The surface this binder covers on RPB7, a subunit of RNA polymerase II, is built mostly from beta strands, with a few loops and one side of a helix alongside. It mixes nonpolar side chains with charged ones. The binder is a 78-residue miniprotein with a short opening loop and three helices.

Target sequence: MFYHISLEQEILLHPRYFGPQLLETVKQKLYSEVEGTCTGKYGFVIAVTTIDQIGSGVIQPGQGFVVYPVKYKAIVFRPFKGEVLDAVVKQINKVGMFAEIGPLSCFISHHSIPADMQFCPNGNPPCYKSKDEDVVISGEDKIRLKIVGTRVDATGIFAIGTLMDDYLGLVSN

Starting binder: QEFSFEDFFFSNDRSIRRFFRSFERSFFRLIKKFQRARKSGESDEDMRELRKRLLEAFYEAARRFREAMRRFRERERQ

Predicted complex (target, then binder):
Amino acid sequence: MFYHISLEQEILLHPRYFGPQLLETVKQKLYSEVEGTCTGKYGFVIAVTTIDQIGSGVIQPGQGFVVYPVKYKAIVFRPFKGEVLDAVVKQINKVGMFAEIGPLSCFISHHSIPADMQFCPNGNPPCYKSKDEDVVISGEDKIRLKIVGTRVDATGIFAIGTLMDDYLGLVSN
Amino acid sequence: QEFSFEDFFFSNDRSIRRFFRSFERSFFRLIKKFQRARKSGESDEDMRELRKRLLEAFYEAARRFREAMRRFRERERQ
Repeated sequence: MFYHISLEQEILLHPRYFGPQLLETVKQKLYSEVEGTCTGKYGFVIAVTTIDQIGSGVIQPGQGFVVYPVKYKAIVFRPFKGEVLDAVVKQINKVGMFAEIGPLSCFISHHSIPADMQFCPNGNPPCYKSKDEDVVISGEDKIRLKIVGTRVDATGIFAIGTLMDDYLGLVSN
Repeated sequence: QEFSFEDFFFSNDRSIRRFFRSFERSFFRLIKKFQRARKSGESDEDMRELRKRLLEAFYEAARRFREAMRRFRERERQ
């Protein structure tokens, strides 16, 4: 889900950047440090919307930097367990499917794909296909999935999804 | 101050699901545009305009969602 929340960040600034452009420099540094990052607590920071306060600088003894506490608001994306979302399939193999939910990567294990769907490595292209062949899921198809968990790692946040429900799976036009 | 679409998790209502699909399509497209512009190093003015558009789209979606939830709750009471 999307949230508009208040956040805080410490911005380190070398004294060489002091001057009439100080506020703009702090703003640009804030954007570069927080936008596109993720935390397990707040999720994926999409965009800073307002900067509410830039506090007084605190000199860091021995390092030559000044630390500015910045309070701001941002739009964040934090998926929830049980959330139903549409995604675009990016990769299919025997272990499952990899999909994108907007900025978020998602994995669907083959154990979370309905049992009547079989992996077809020699399909054109590789796909998961139902036994009656009415449903075929391949790369770039749109699917509806349910979030069963999320994981935060060094590269960001990603979701674990399932297609195991009547209204999940391939999305018709 | 804060807004959330958490009620989507528990709704099977067709109008709530239609709202979510419409919002998802348009808002994720705008997010992707913002991310591409940031990566390409677009001007500060262009990035400011995109941030403004994201904020406006977020609160417009929030208004439309609250209206959809109001209609859904009215149907449940009948």

The structures and the effects on binding all come from a prediction model, so they are presumably reasonable guesses, but none has been measured. Each variant is made from the current lead, the best design up to that point, and compared with it. Substitutions always refer to the binder.

Q: What happens with I31Y, in the binder's second helix?

A: The variant is predicted to bind more tightly and becomes the current lead. Ile31 lay against the target's Phe2 and Ile46. The tyrosine keeps Ile46, leaves Phe2 and reaches Phe44 and Pro103, so its larger ring probably covers this nonpolar patch better. Nearby, the binder's Glu24 now meets the target's Phe2, and its Arg25 forms a salt bridge with the target's Asp86 while also approaching the like-charged Arg144.

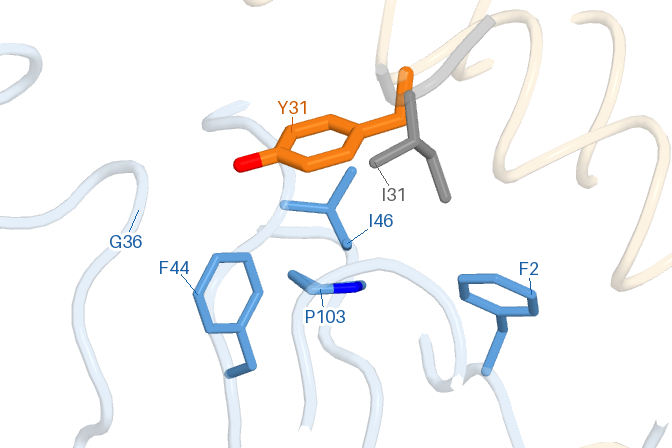
I31Y, with the old side chain in gray, the new one in orange and the target's Phe2, Gly36, Phe44, Ile46 and Pro103 in blue. Each close-up shows one of several predicted models, with close polar atoms joined by dashes; only those that persist from model to model count as bonds in the text.

Q: How does F20N, earlier in the same helix, fare?

A: It comes out far behind in the prediction. Phe20 only grazed the target's Met1, yet with asparagine the binder can no longer be placed reliably. So light a contact hardly explains the loss. Asparagine is polar and a poor helix former, so it may disturb the binder's own structure.

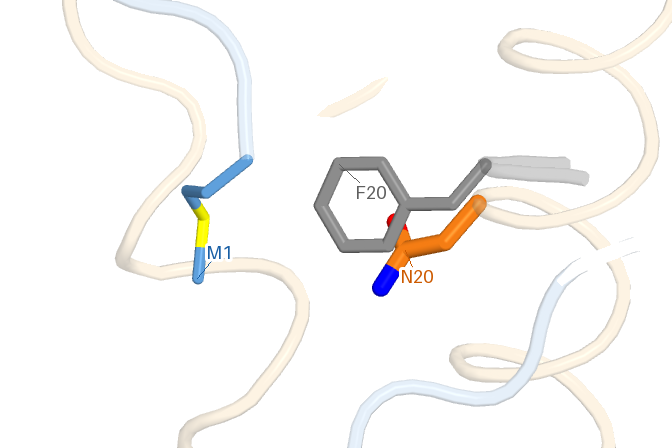
F20N beside the target's Met1.

Q: What about F27I, also in the second helix?

A: This variant is predicted to bind more weakly. Phe27 rests against the target's Phe2 and Ile75, while the isoleucine version has no dependable docked position. Both side chains are hydrophobic, which suggests that the reach and flat face of the ring matter here.

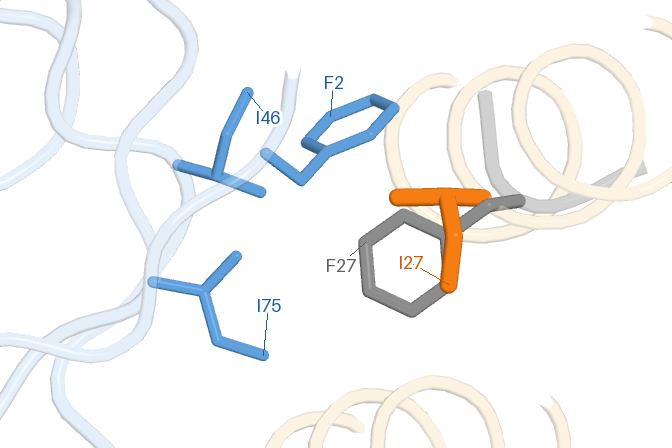
F27I with the target's Phe2, Ile46 and Ile75.

Q: Suppose we combine F10L and S11A in the first helix with D44P in the third?

A: Together they are predicted to improve binding, and all three carry forward. Positions 10 and 11 make no lasting contact with the target before or after. Asp44 sat near the target's Glu24, another negative charge, whereas proline is neutral and just brushes the target's Glu24 and Gln28. Relief of that repulsion is plausible, as is a steadier first helix with alanine, but no substitution can be credited individually.

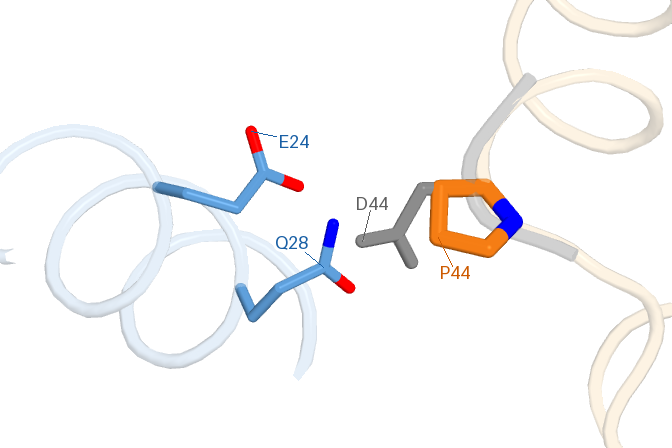
D44P near the target's Glu24 and Gln28.

Q: What does R38Y do, toward the end of the second helix?

A: It is predicted to diminish binding sharply. Arg38 lay along the target's Glu35 and formed a salt bridge with it. With tyrosine, the model finds no convincing arrangement of the complex. A stiff, neutral ring is probably a poor substitute for a flexible, positive side chain beside this acid.

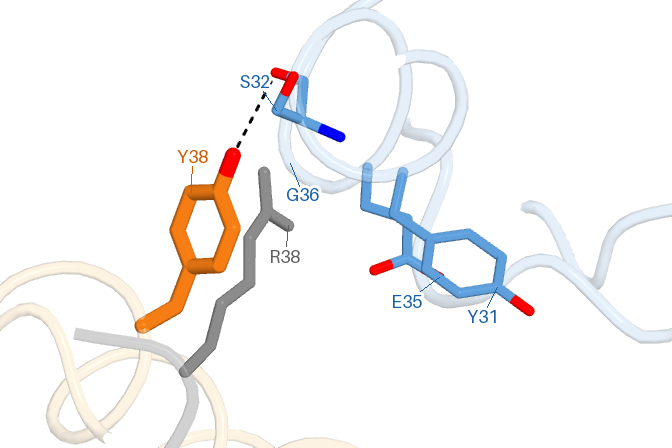
R38Y with the target's Tyr31, Ser32, Glu35 and Gly36.

Q: And R51I, in the third helix?

A: The variant is predicted to bind much worse, and its placement becomes uncertain. Arg51 rests against the target's Tyr31 and makes its own salt bridge with Glu35. Isoleucine has neither the length nor the charge, so it likely gives up both interactions.

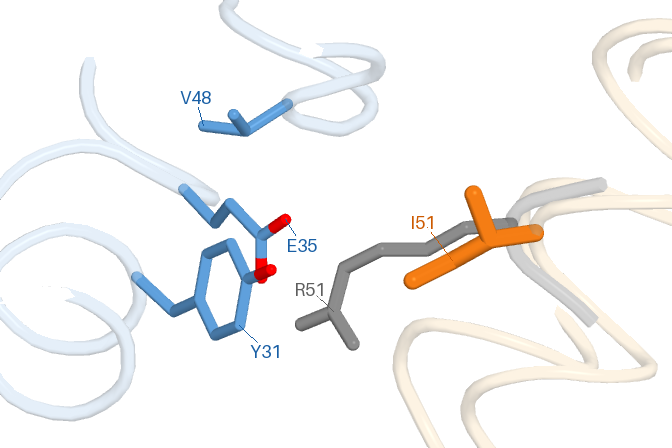
R51I laid onto the earlier design's pose, with the target's Tyr31, Glu35 and Val48.

Q: Back at position 27, how does F27R compare?

A: It falls far behind in the prediction, with no reliable binding geometry. Arginine would put a charge where the phenylalanine meets the target's nonpolar Phe2 and Ile75. Taken with the milder loss from isoleucine, this suggests that the site wants a side chain both large and hydrophobic.

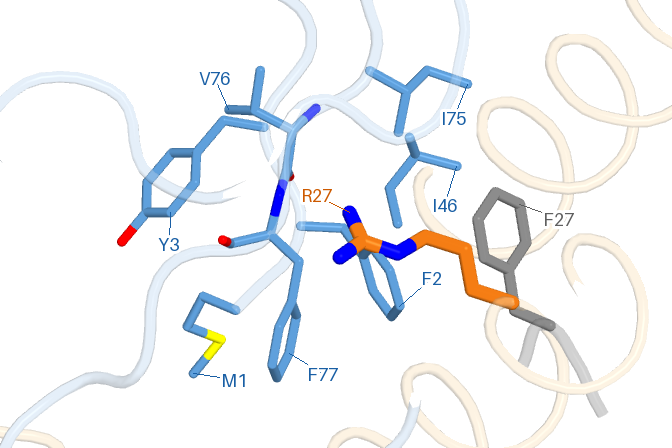
F27R laid onto the earlier design's pose, among target residues including Phe2, Ile46, Ile75 and Phe77.

Q: What comes of L55I, in the third helix?

A: It is predicted to boost binding and gives us a new current lead. Leucine and isoleucine both touch the target's Thr49, so the contact changes lie elsewhere. The binder's Phe27 gains the target's Ile46, its Phe58 loses the target's Tyr3, and its Tyr59 loses a hydrogen bond to the target's His4. The binder's Lys32 also nears the target's like-charged Lys90. Isoleucine branches closer to the backbone and may reseat the helices, but this mixed balance does not clearly explain the gain.

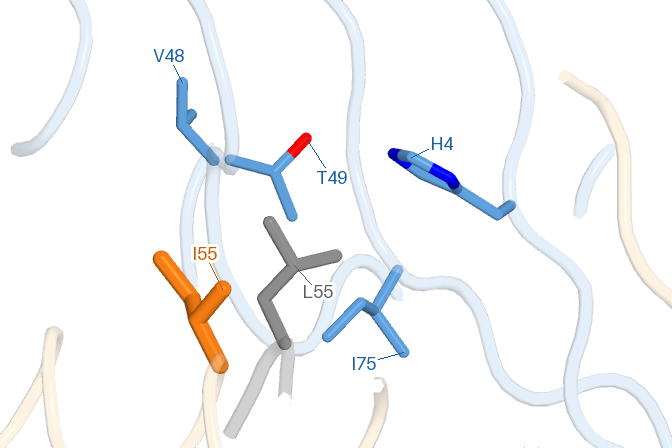
L55I with the target's His4, Val48, Thr49 and Ile75.

Q: What if F27I comes with Q35L in the second helix and A61M in the third?

A: The combination is predicted to impair binding. Phe27 touched the target's Phe2 and Ile46, and isoleucine keeps only Phe2. Positions 35 and 61 had no persistent target contact, but now Leu35 skims the target's Gly36 and Met61 reaches its Phe2.

Elsewhere, the binder's Arg21 gains a salt bridge to the target's Asp86, and its Leu54 settles against the target's Ile46. However, the binder's Phe23 leaves the target's Phe2, and the backbone hydrogen bond between binder Phe3 and target His4 disappears. The result fits the earlier loss with F27I, though the other substitutions may contribute.

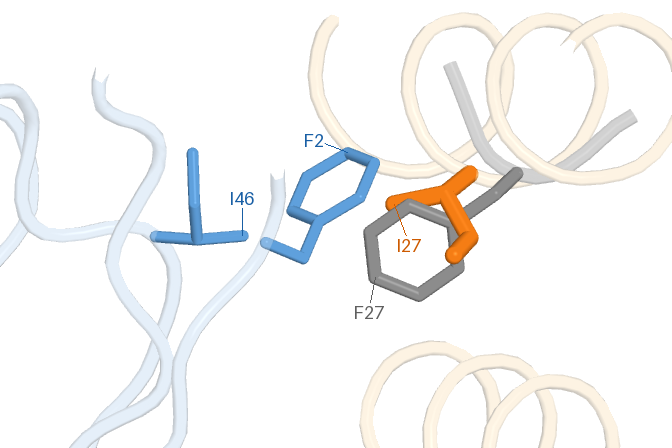
F27I beside the target's Phe2 and Ile46.

Q: How does the model respond to F19I, in the second helix?

A: The variant comes out ahead in the prediction and takes over as the current lead. Neither side chain engages the target, so the effect is presumably indirect. The binder's Phe20 now meets the target's Leu85, while its Arg21 and Glu24 hydrogen-bond to the backbone of the target's Val84 and Asp86, respectively. The binder's Glu24 also moves away from the target's acidic Glu83, and its Arg25 loses both the Asp86 salt bridge and the unfavorable closeness to Arg144. This stretch of helix may simply sit better against the target's strand.

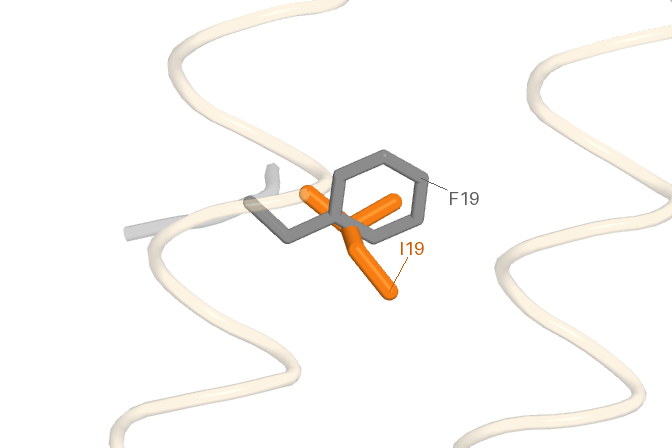
F19I, with no target residue close enough to be drawn.

Q: Where does F34L, further along that helix, leave us?

A: With a variant that is predicted to bind worse. Phe34 lay against the target's Glu35, while leucine loses that contact and only just reaches the target's Ile46. A broad ring can cover the carbon portion of a glutamate side chain, and leucine seems too small to do so here.

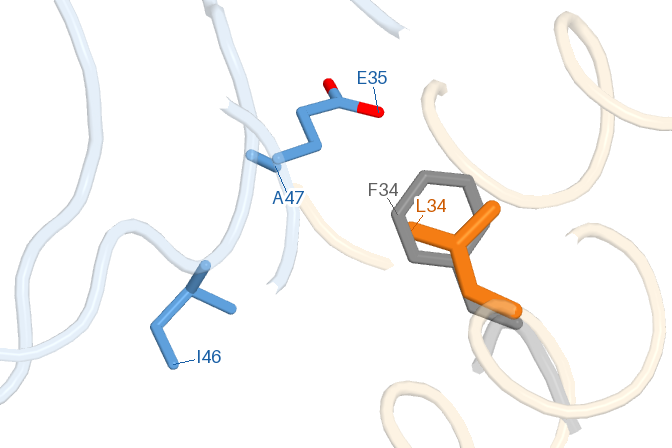
F34L with the target's Glu35, Ile46 and Ala47.

Q: What does Q35L do by itself?

A: It is predicted to diminish binding. Neither glutamine nor leucine holds a contact with the target here. The binder's Phe28 gains the target's Pro103 and its Arg38 hydrogen-bonds to the backbone of the target's Glu35, while its Tyr31 loses the target's Gly102. These shifts offer no clear explanation. An exposed position may prefer a polar residue, and Q35L may have contributed to the earlier loss alongside F27I and A61M.

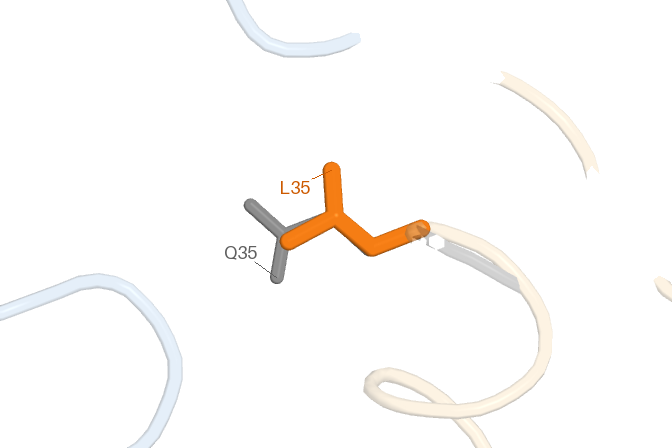
Q35L, with no target residue near enough to appear.

Q: What about D7E, R17Q and F58Y, one in each helix?

A: Predicted binding is about the same, so the current lead stays. Positions 7 and 17 remain clear of the target. Tyr58 touches the target's His4 and Ile75 just as Phe58 did, although the binder's Phe27 loses its contact with Ile75.

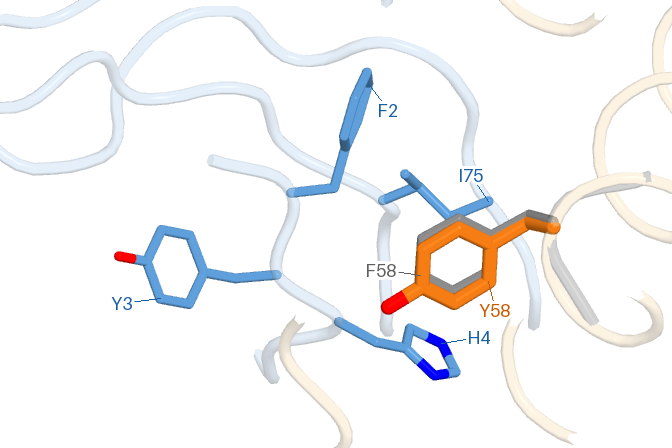
F58Y with the target's Phe2, Tyr3, His4 and Ile75.

Q: How do F9I, R25Y and R51Y fare together, again one per helix?

A: This variant is predicted to bind far more weakly, and the model cannot settle on a placement. Phe9 covered the target's Met1, Phe80, Glu83 and Val84. Arg25 was near the target's like-charged Lys142, and Arg51 touched the target's Tyr31 and paired with Glu35. Losing that salt bridge would fit the R51I result, but shrinking Phe9 or adding a ring at position 25 could also be responsible.

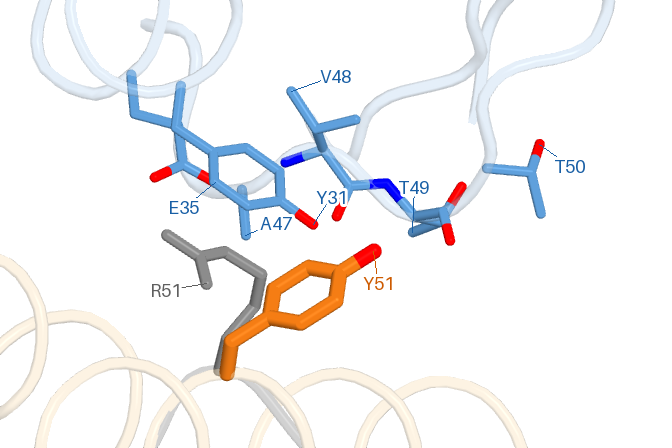
R51Y laid onto the earlier design's pose, with target residues including Tyr31, Glu35 and Val48.

Q: What happens with F58Y alone?

A: The prediction is essentially level with the current lead, which we keep. The ring still meets the target's His4 and Ile75, and the binder's Phe27 again loses Ile75. The added hydroxyl appears to be tolerated without offering anything.

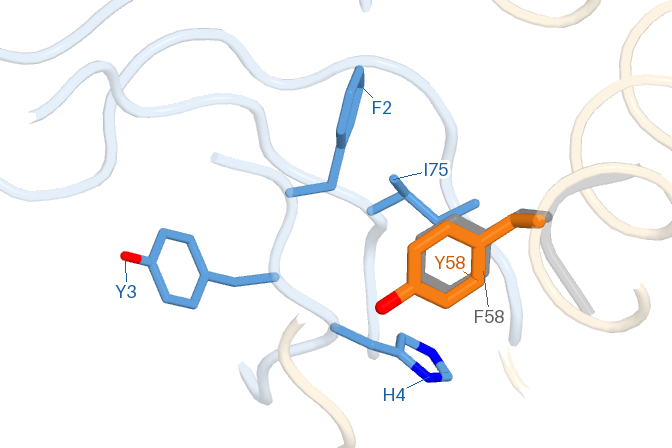
F58Y as a single substitution, with the target's Phe2, Tyr3, His4 and Ile75.

Q: And D7E alone?

A: It leaves predicted binding much as it was and is not adopted. Neither acid makes lasting contact with the target, so lengthening the side chain while keeping its charge has little to act on.

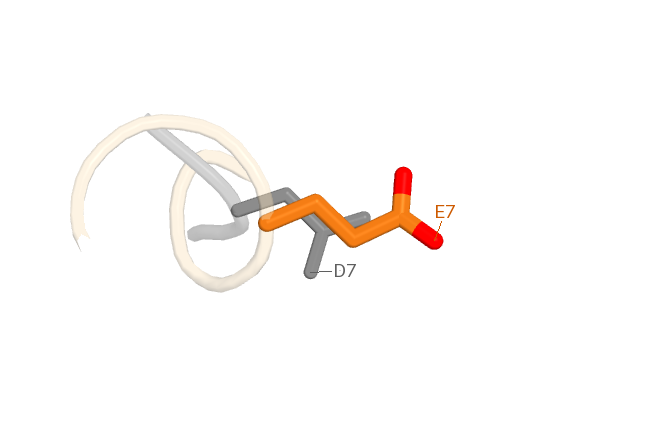
D7E, with no target residue within drawing distance.

Q: What follows from F3Y in the opening loop, F28L in the second helix and L54F in the third?

A: Together they are predicted to impair binding severely, leaving no trustworthy model of the complex. Phe3 made a backbone hydrogen bond with the target's His4, which tyrosine could in principle keep. Phe28 nestled among the target's Phe2, Phe77, Ile101 and Gly102, and Leu54 lightly touched the target's Ile46 and Ala47. Leucine may underfill the hollow at position 28, or phenylalanine may crowd position 54, but this variant cannot tell us which substitution matters.

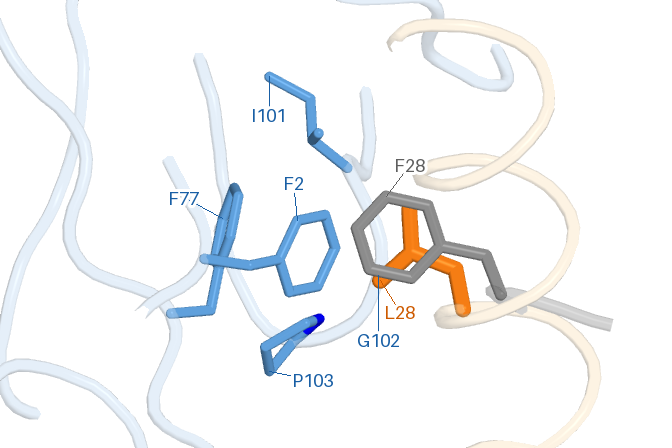
F28L laid onto the earlier design's pose, with the target's Phe2, Phe77, Ile101, Gly102 and Pro103.

Q: What is the effect of Y59F, in the third helix?

A: Predicted binding hardly moves, and the current lead is retained. Both rings lie against the target's His4. The hydrogen bond from Tyr59 had already gone with L55I, which may be why removing the hydroxyl costs so little.

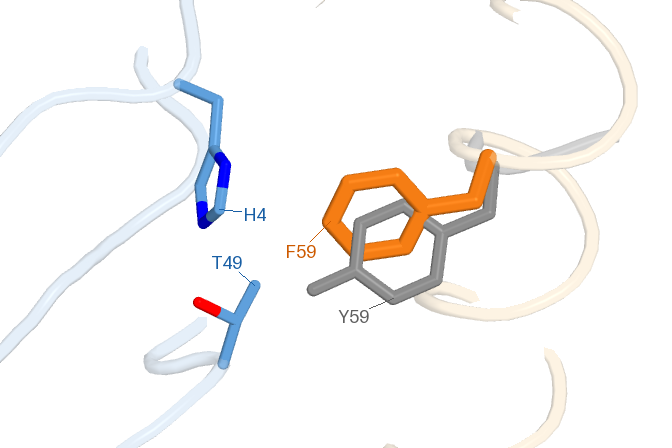
Y59F beside the target's His4 and Thr49.

The best design overall carries F10L, S11A, F19I, I31Y, D44P and L55I. It is predicted to bind far better than the starting binder, and its interface is modelled with confidence.

Final binder: QEFSFEDFFLANDRSIRRIFRSFERSFFRLYKKFQRARKSGESPEDMRELRKRLIEAFYEAARRFREAMRRFRERERQ

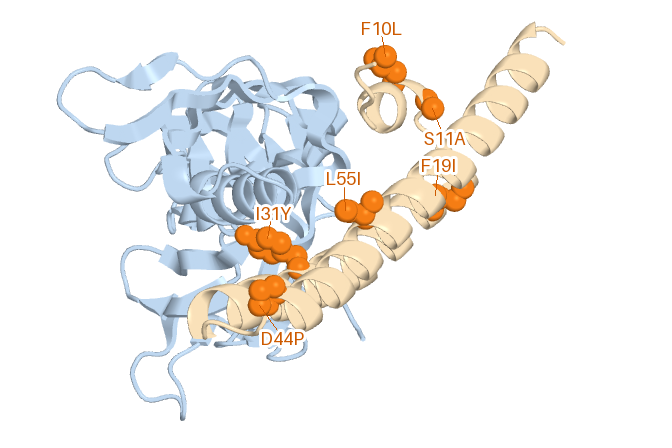
The whole final complex, with the target in pale blue, the binder in pale orange and the side chains that differ from the start as orange spheres.

For this target, the predictions favor large aromatic side chains over the nonpolar patch formed by its Phe2, Ile46, Ile75, Phe77 and Ile101 through Pro103. On the binder, that means phenylalanine at 27, tyrosine at 31 and probably phenylalanine at 28, which was never changed alone. Around the target's Glu35, they favor arginine at binder positions 38 and 51 and phenylalanine at 34, with Arg51 supplying the salt bridge in the final model.

At the target's first strand, the binder's Phe3 and Phe5 make backbone hydrogen bonds to His4 and Phe2, and either phenylalanine or tyrosine serves at binder positions 58 and 59. The binder's Phe9 and Phe20 flank the target's Met1, while its Arg21 and Glu24 hold the target's backbone at Val84 and Asp86. Isoleucine is favored at binder positions 19 and 55, apparently through indirect effects.

The predictions argue against a smaller or charged side chain at binder position 27, asparagine at 20, leucine at 34 or 35, and uncharged replacements for the arginines facing the target's Glu35.